How does a small protein grip a surface where aromatic rings lie among charged side chains? Rings offer greasy surface to cover, but any charge buried along the way needs a partner to replace the water it loses. That is the problem posed by this site on a DUF3013 family protein from Aerococcaceae. Binding effects and structures throughout are computed predictions, not measurements.

The target sequence is: MISKEGDEMKRQELLVHLKRMLETTYFHYEWQLYWEEAWPYIELKFQLVLLNQQIKPITVLFYDVERVKIVEGDYLYAAAVDYNKGIEIGEVNAIIHYLRQLLAGARVQFLESSSTDFSLSWNEQTFQQIRQGMKSSHRYNEQRLLFPKVE

We start from this 73-residue minibinder: SERFVFIRVTLRAEDGRSRTIHYFSRRPDPDEDEDEAVRAAARPAIARLLERLARADDGAFPPPTSWTVEVLD

In silico complex, binder last:
């Protein structure tokens, strides 16, 4: 169904797209999605509860690579975004897809580790395989998403 | 969105400077006090913003003296 009324093709905004993906993708854990315009960045946080224990939140960041300095150890993954050009829809979708897989396996990893040593890590090779698979199957949208407009 | 509200929190300092953070929060249940639920959900966002301001090297944002929460829909 094409848009009804006032559904004009708006600027493709990263925050709106992430919200839509999070609402339509099943995650085992509650999420929160933050946008801070001063830096700017968008932060996606998951609150993990494993075997009835709350674990340190898992964080994924989307940040303006030119204006924000990050400590990479603070995040499961930090996606560098060019403020003016944005980030490809396919890239964001691949991040969310891999994140779902990674979080779905968190319980098993927790059971197999010492609870004091538990951590999730982003496997870049696995992520790249997911992204490449989307490209080879023609499911990778190269249109770009921008941070929300700052007024 | 029917399931989520878009919220803006603004921290204000005495010198007139402000900082904002936006987030989506699950819409409060019908039996909840909306104002109380929105403010409670804002506390993690405020804490995050304060943590970032404490680490920022951008000219020392003064300690904030107030904050407001707006539901943007």

The starting design has no reliably modelled position on the target, so we cannot say what its residues touch. Were it to carry T20->S, H22->L and F24->I, all in its second strand, how would it fare? Likely on par with the start. This mutant finds no definite placement either, and the start remains the running best.

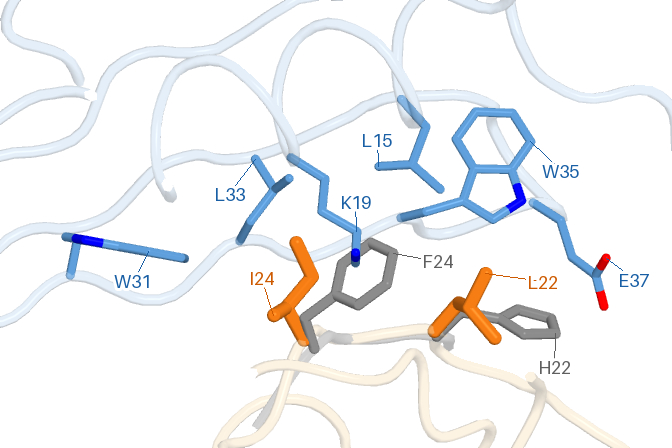
Binder F24->I and H22->L with target K19, W31, L33, W35 and E37; in close-ups, old side chains are gray, new ones orange and target residues blue. The close-ups each come from a single predicted structure, whose polar contacts are dashed; some don't hold up in repeat predictions, and the text doesn't count them.

Should T20->S with H22->E, in the same strand, be avoided? Yes, predicted binding drops. With neither design firmly placed, contacts cannot tell us why.

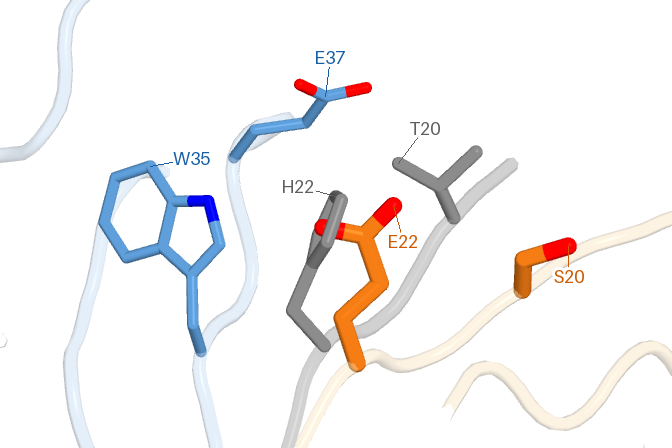
Binder H22->E and T20->S with target W35 and E37.

In which direction do I21->E in the second strand and R55->A in the helix push binding? Downward, by prediction. The pose is still uncertain, leaving the cause open.

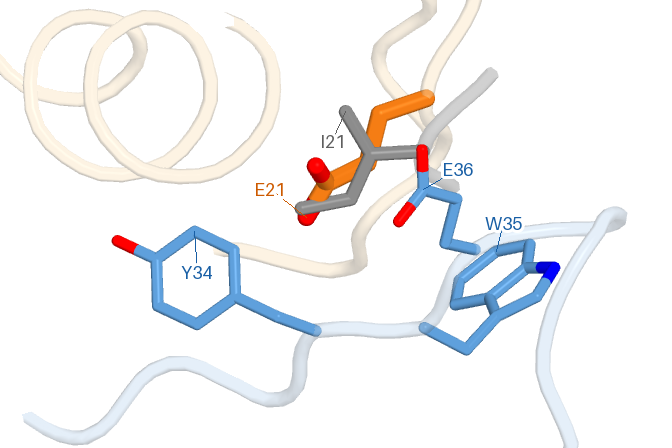
Binder I21->E with target Y34, W35 and E36.

What word describes the consequence of Y23->I and S25->T in the second strand, with R48->H in the helix? Improvement, and a large predicted one. A defined interface appears. Binder I23 rests against target Q32 and Y34, T25 hydrogen-bonds to the backbone of target W31, and H48 hydrogen-bonds to target Y41 and E43. Isoleucine and threonine both favor strands and may help this one pair with the target's, though no substitution can take sole credit. All three carry forward as the running best.

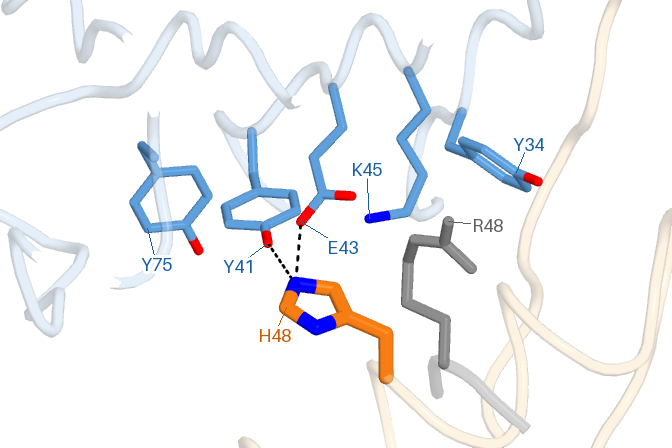
Binder R48->H with target Y34, Y41, E43, K45 and Y75.

Binder F24 lies against target K19, E23 and W31, its backbone bonded to target L33, while R55 touches target V71. Can F24->K with R55->L be regarded as beneficial? No, it is predicted to be detrimental. K24 gains a salt bridge to target E23, and L55 reaches target I70, but binder E51 now sits near the like charge of target D74. That repulsion, or the cost of putting lysine among tryptophans, may outweigh the bridge.

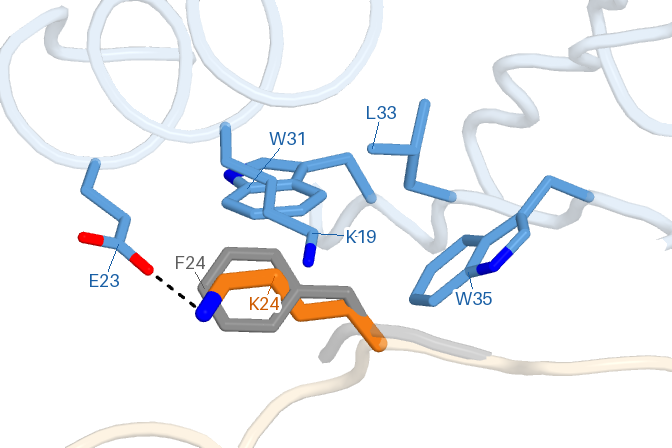
Binder F24->K with target K19, E23, W31, L33 and W35.

In the binder's first strand, F4 touches target E23 and W31. In its helix, R52 forms a salt bridge with target E36 and leans on W39 and Y41. Would a mutant with F4->W and R52->M bind better or worse? Worse, the prediction says. W4 keeps the same neighbors and M52 still meets the rings, so the missing salt bridge is a likely cause.

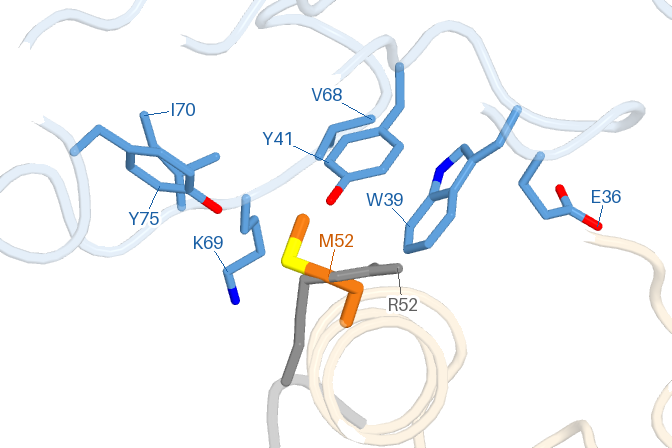
Binder R52->M with target E36, W39, Y41 and Y75.

Binder I23 covers target Q32 and Y34, and R55 touches target V71. Were we to make I23->A and R55->W, how would the mutant fare? Likely worse than the running best. A23 keeps only target Y34, W55 lies against target D74, and binder T20 and T25 lose hydrogen bonds to the target's backbone. Alanine may be too small to hold the strand in place.

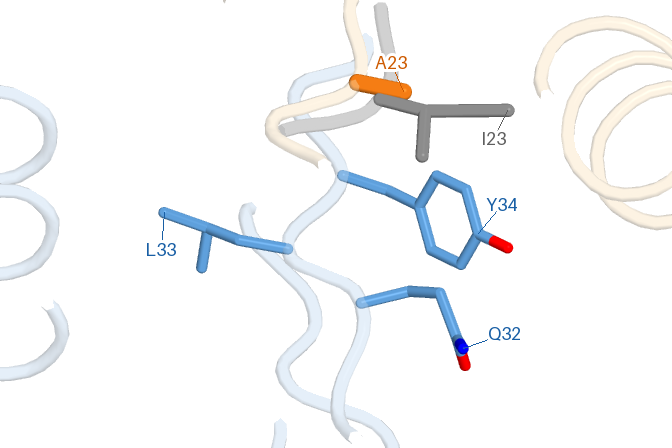
Binder I23->A with target Q32, L33 and Y34.

Binder F24 sits against target K19, E23 and W31, while A41 in the helix only grazes target Q32 and Y34. Should F24->Y with A41->G be avoided? Not necessarily; it is predicted to be neutral. Y24 adds a hydrogen bond to target E23 and contact with W35, and G41 stays peripheral. An exposed hydrogen bond may simply replace one with water. The running best stands.

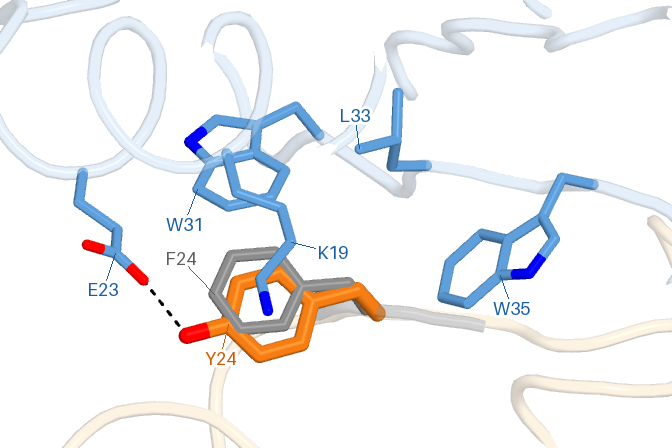
Binder F24->Y with target K19, E23, W31 and W35.

Binder F4 touches target E23 and W31, and A45 in the helix sits against target Y34. Which way do F4->L and A45->Q push binding? Steeply downward, by prediction. L4 keeps its neighbors and adds target K19. Q45 hydrogen-bonds to target Q32, but binder I23 loses target Y34. The longer glutamine plausibly crowds the space around that ring, although leucine may share the blame.

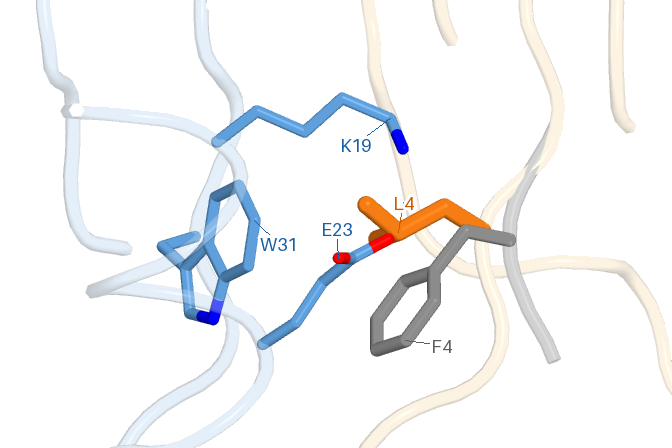
Binder F4->L with target K19, E23 and W31.

Binder F24 still lies by target K19, E23 and W31, and D73, at the chain's end, has no lasting target contact. What follows from F24->I with D73->N? Improvement, as modelled. I24 leaves target E23 and nestles among K19, W31, L33 and W35, keeping its backbone bond. A branched side chain may fit this greasy patch better, now that the strand is seated. N73 makes no lasting contact, but losing a negative charge could help near an acidic site. This mutant becomes the running best.

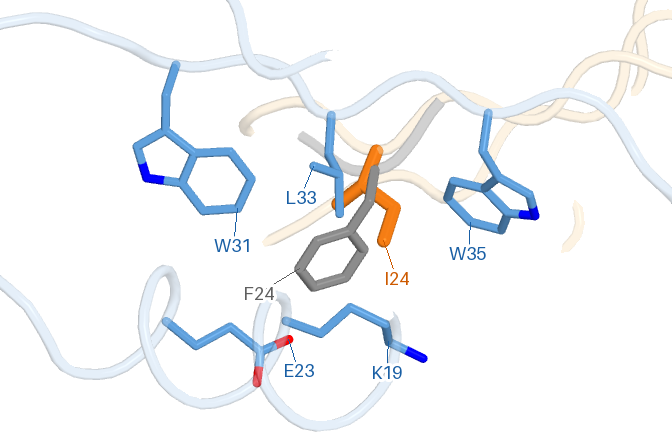
Binder F24->I with target K19, E23, W31, L33 and W35.

Binder F4 meets target E23 and W31, and R52 pairs with target E36. Is F4->L with R52->E beneficial? No, it is expected to be detrimental. L4 again adds target K19, but E52 loses steady contact altogether, and binder T20 comes away from target E37. Glutamate facing glutamate is a likely reason.

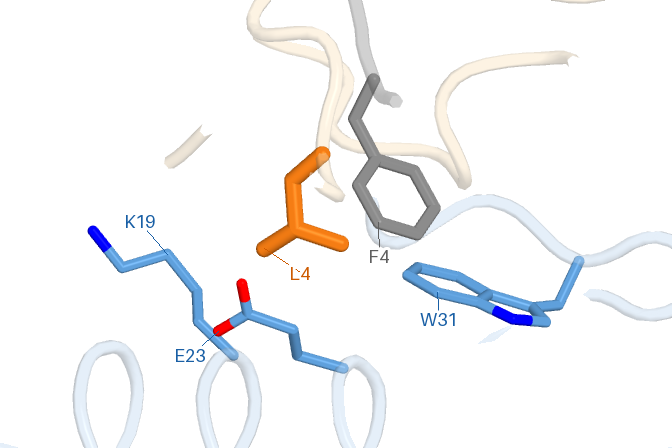
Binder F4->L with target K19, E23 and W31.

Binder H22 pairs its backbone with target W35, lies against that residue and hydrogen-bonds to E37. Binder R52 and R55 now form salt bridges with target E36 and D74 respectively. Would H22->F, R52->L and R55->D bind better or worse? Far worse, by prediction. F22 keeps the backbone pairing but not the bond to E37, L52 touches target Y41, and D55 has no steady partner. Taking polar partners from these target acids probably costs more than the greasy contact returns.

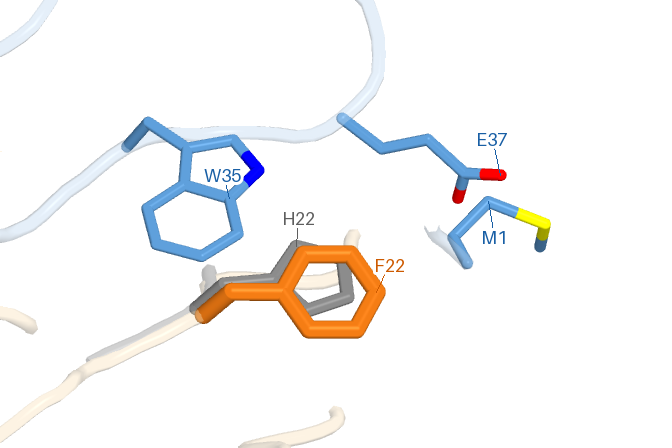
Binder H22->F with target W35 and E37.

Binder H22 and R52 engage target E37 and E36, and R26, in the second strand, forms a salt bridge with target E30. Were the binder to carry H22->N, R26->L and R52->Y, how would it fare? Likely far worse than the running best. N22 holds target W35 but releases E37, L26 merely brushes target E30 and W31, and Y52 hydrogen-bonds to target W39. A new bridge from binder R8 to target E37 apparently cannot offset the lost charge pairs.

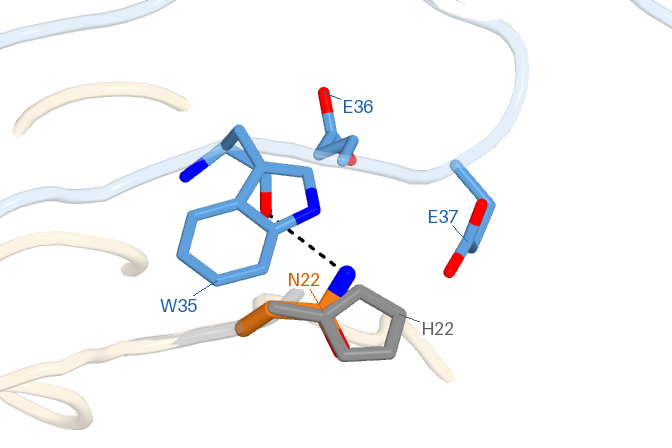
Binder H22->N with target W35, E36 and E37.

Binder T20 touches target E37 and pairs with its backbone, while L49 in the helix skims target E36. Should T20->E with L49->R be avoided? Yes, predicted binding falls. E20 brings its negative charge close to target E37. R49 forms a salt bridge with target E36, but binder R19 loses its own, so the mutant seems to trade one bridge for another while adding repulsion.

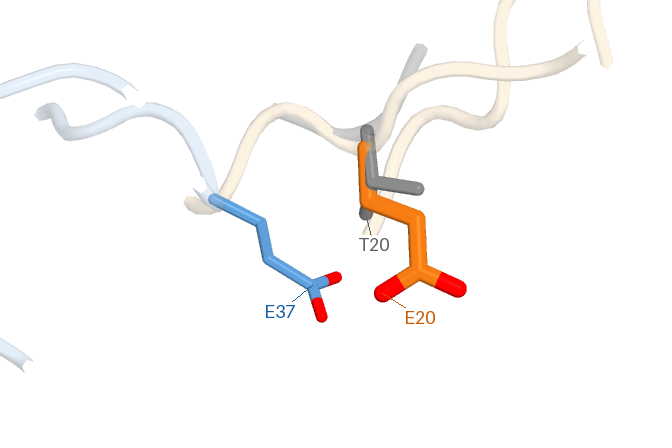
Binder T20->E with target E37.

Binder R52 and R55 pair with target E36 and D74. In which direction do R52->L and R55->T push binding? Sharply downward, in the prediction. L52 lies against target W39 and Y41, and T55 hardly reaches target K69. Covering the rings again seems a poor substitute for matching charge.

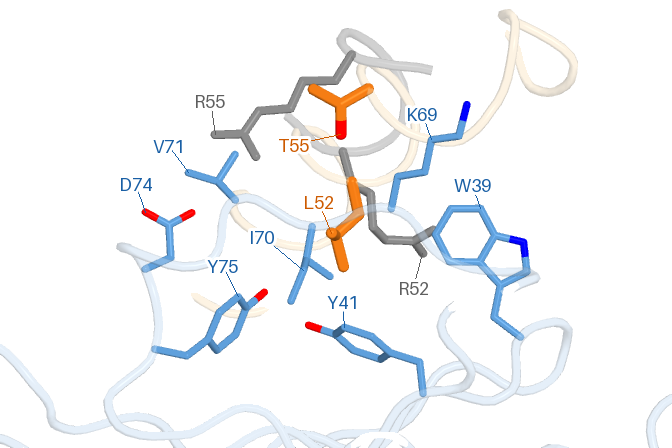
Binder R52->L and R55->T with target W39, Y41, K69 and D74.

Binder I24 sits among target K19, W31, L33 and W35, T25 lightly touches target W31 and Q32, and A45 meets target Y34. What verdict fits I24->F, T25->V and A45->E? Decline, predicted to be severe. The mutant no longer has a trustworthy pose. Earlier designs docked with F24, so suspicion falls on the lost hydroxyl at 25 or the bulk and charge at 45.

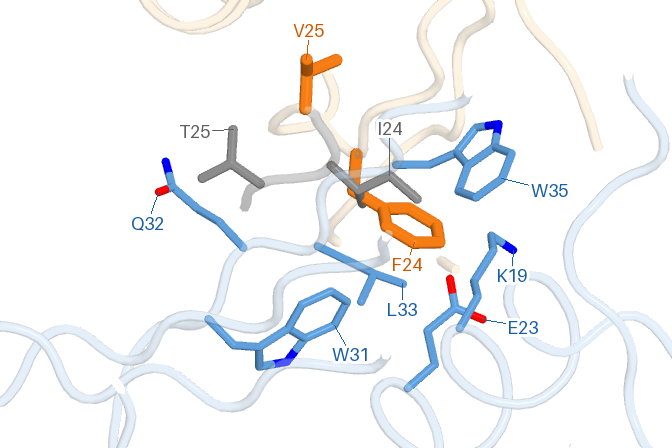
Binder I24->F and T25->V with target K19, W31, Q32, L33 and W35.

Binder L49 skims target E36, and R55 pairs with target D74. Can L49->I with R55->M be called beneficial? No, it is predicted to be inconsequential. I49 meets target E36 more fully, and M55 has no steady contact. The bridge to D74 thus looks dispensable, which points toward R52 as the costlier loss when both arginines go. We keep the running best.

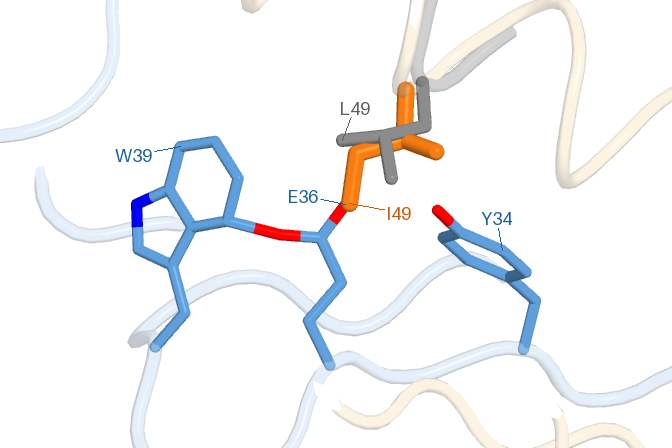
Binder L49->I with target Y34, E36 and W39.

Binder R19, in the second strand, and R52 both pair with target E36, and R55 with target D74. Would R19->A, R52->M and R55->F bind better or worse? Much worse, as computed. A19 loses contact, M52 touches target W39 and Y41, and F55 spreads over target K69, I70 and V71. Stripping E36 of both arginines probably outweighs the added nonpolar contact.

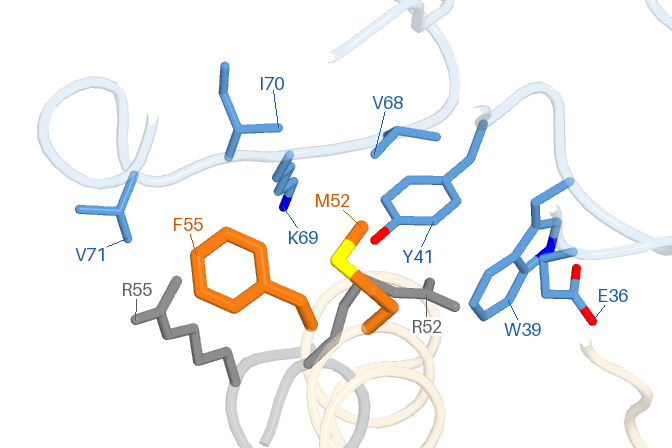
Binder R52->M and R55->F with target E36, W39, Y41, K69, I70 and V71.

Neither P28, in a binder loop, nor P44, in the helix, has a lasting target contact. Were the binder to carry P28->K and P44->E, how would it fare? Likely far better than the running best. K28 just brushes target E30, and E44 rests against target Q32. Elsewhere, binder I24 reaches target L15, R19 trades its bridge for contact with target A38, and T20 swaps its backbone pairing with target E37 for another hydrogen bond to it. The small new contacts hardly explain the gain. Proline cannot donate a backbone hydrogen bond, so replacing it may let the helix or loop settle better. Both substitutions are kept.

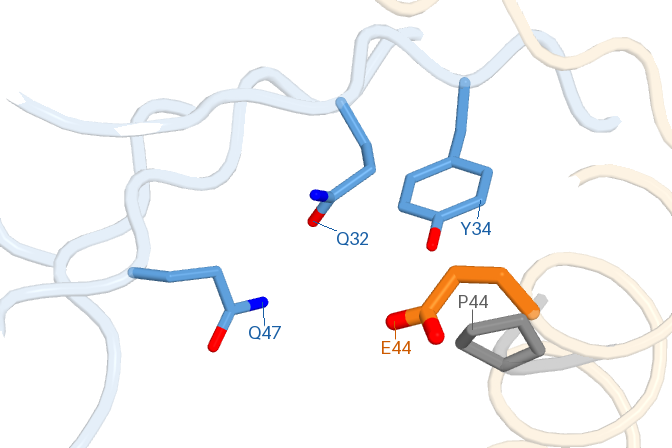
Binder P44->E with target Q32, Y34 and Q47, the old binder laid onto the new pose.

That mutant is the overall best, with a confidently modelled interface and far better predicted binding than the start. It carries Y23->I, F24->I, S25->T, P28->K, P44->E, R48->H and D73->N.

Its sequence is: SERFVFIRVTLRAEDGRSRTIHIITRRKDPDEDEDEAVRAAAREAIAHLLERLARADDGAFPPPTSWTVEVLN

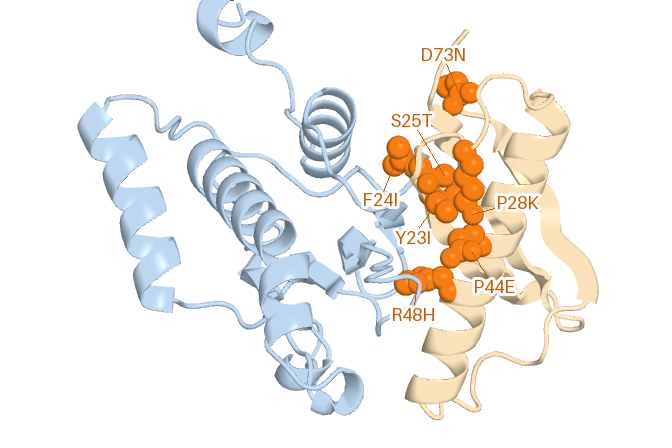
The final complex, with the target pale blue, the binder pale orange and side chains that differ from the start as orange spheres.

So what does this target want? The predictions favor a binder strand laid along its own, with the backbones of binder H22 and I24 bonded to target W35 and L33, and T25 bonded to the backbone of target W31. They favor branched hydrophobic side chains at binder 23, over target Q32 and Y34, and at 24, among target L15, K19, W31 and L33. Binder F4 and F6 cover the neighboring target helix.

On the binder's helix, they favor a small residue at 45, histidine at 48 to hydrogen-bond with target E36 and K45, and arginine at 52. In the final model that arginine lies against target W39 and Y41, bridges to E36 and E43, and hydrogen-bonds to Y75, serving rings and charges at once. Every mutant that replaces it is predicted to bind worse, though each carries other changes too. Position 55 appears more forgiving, and lysine at 28 with glutamate at 44 is favored over the prolines.

The predictions argue against acids at binder 20 or 52, facing the target's glutamates, against longer side chains at 45, and against giving up the charge at 52 for more hydrophobic contact.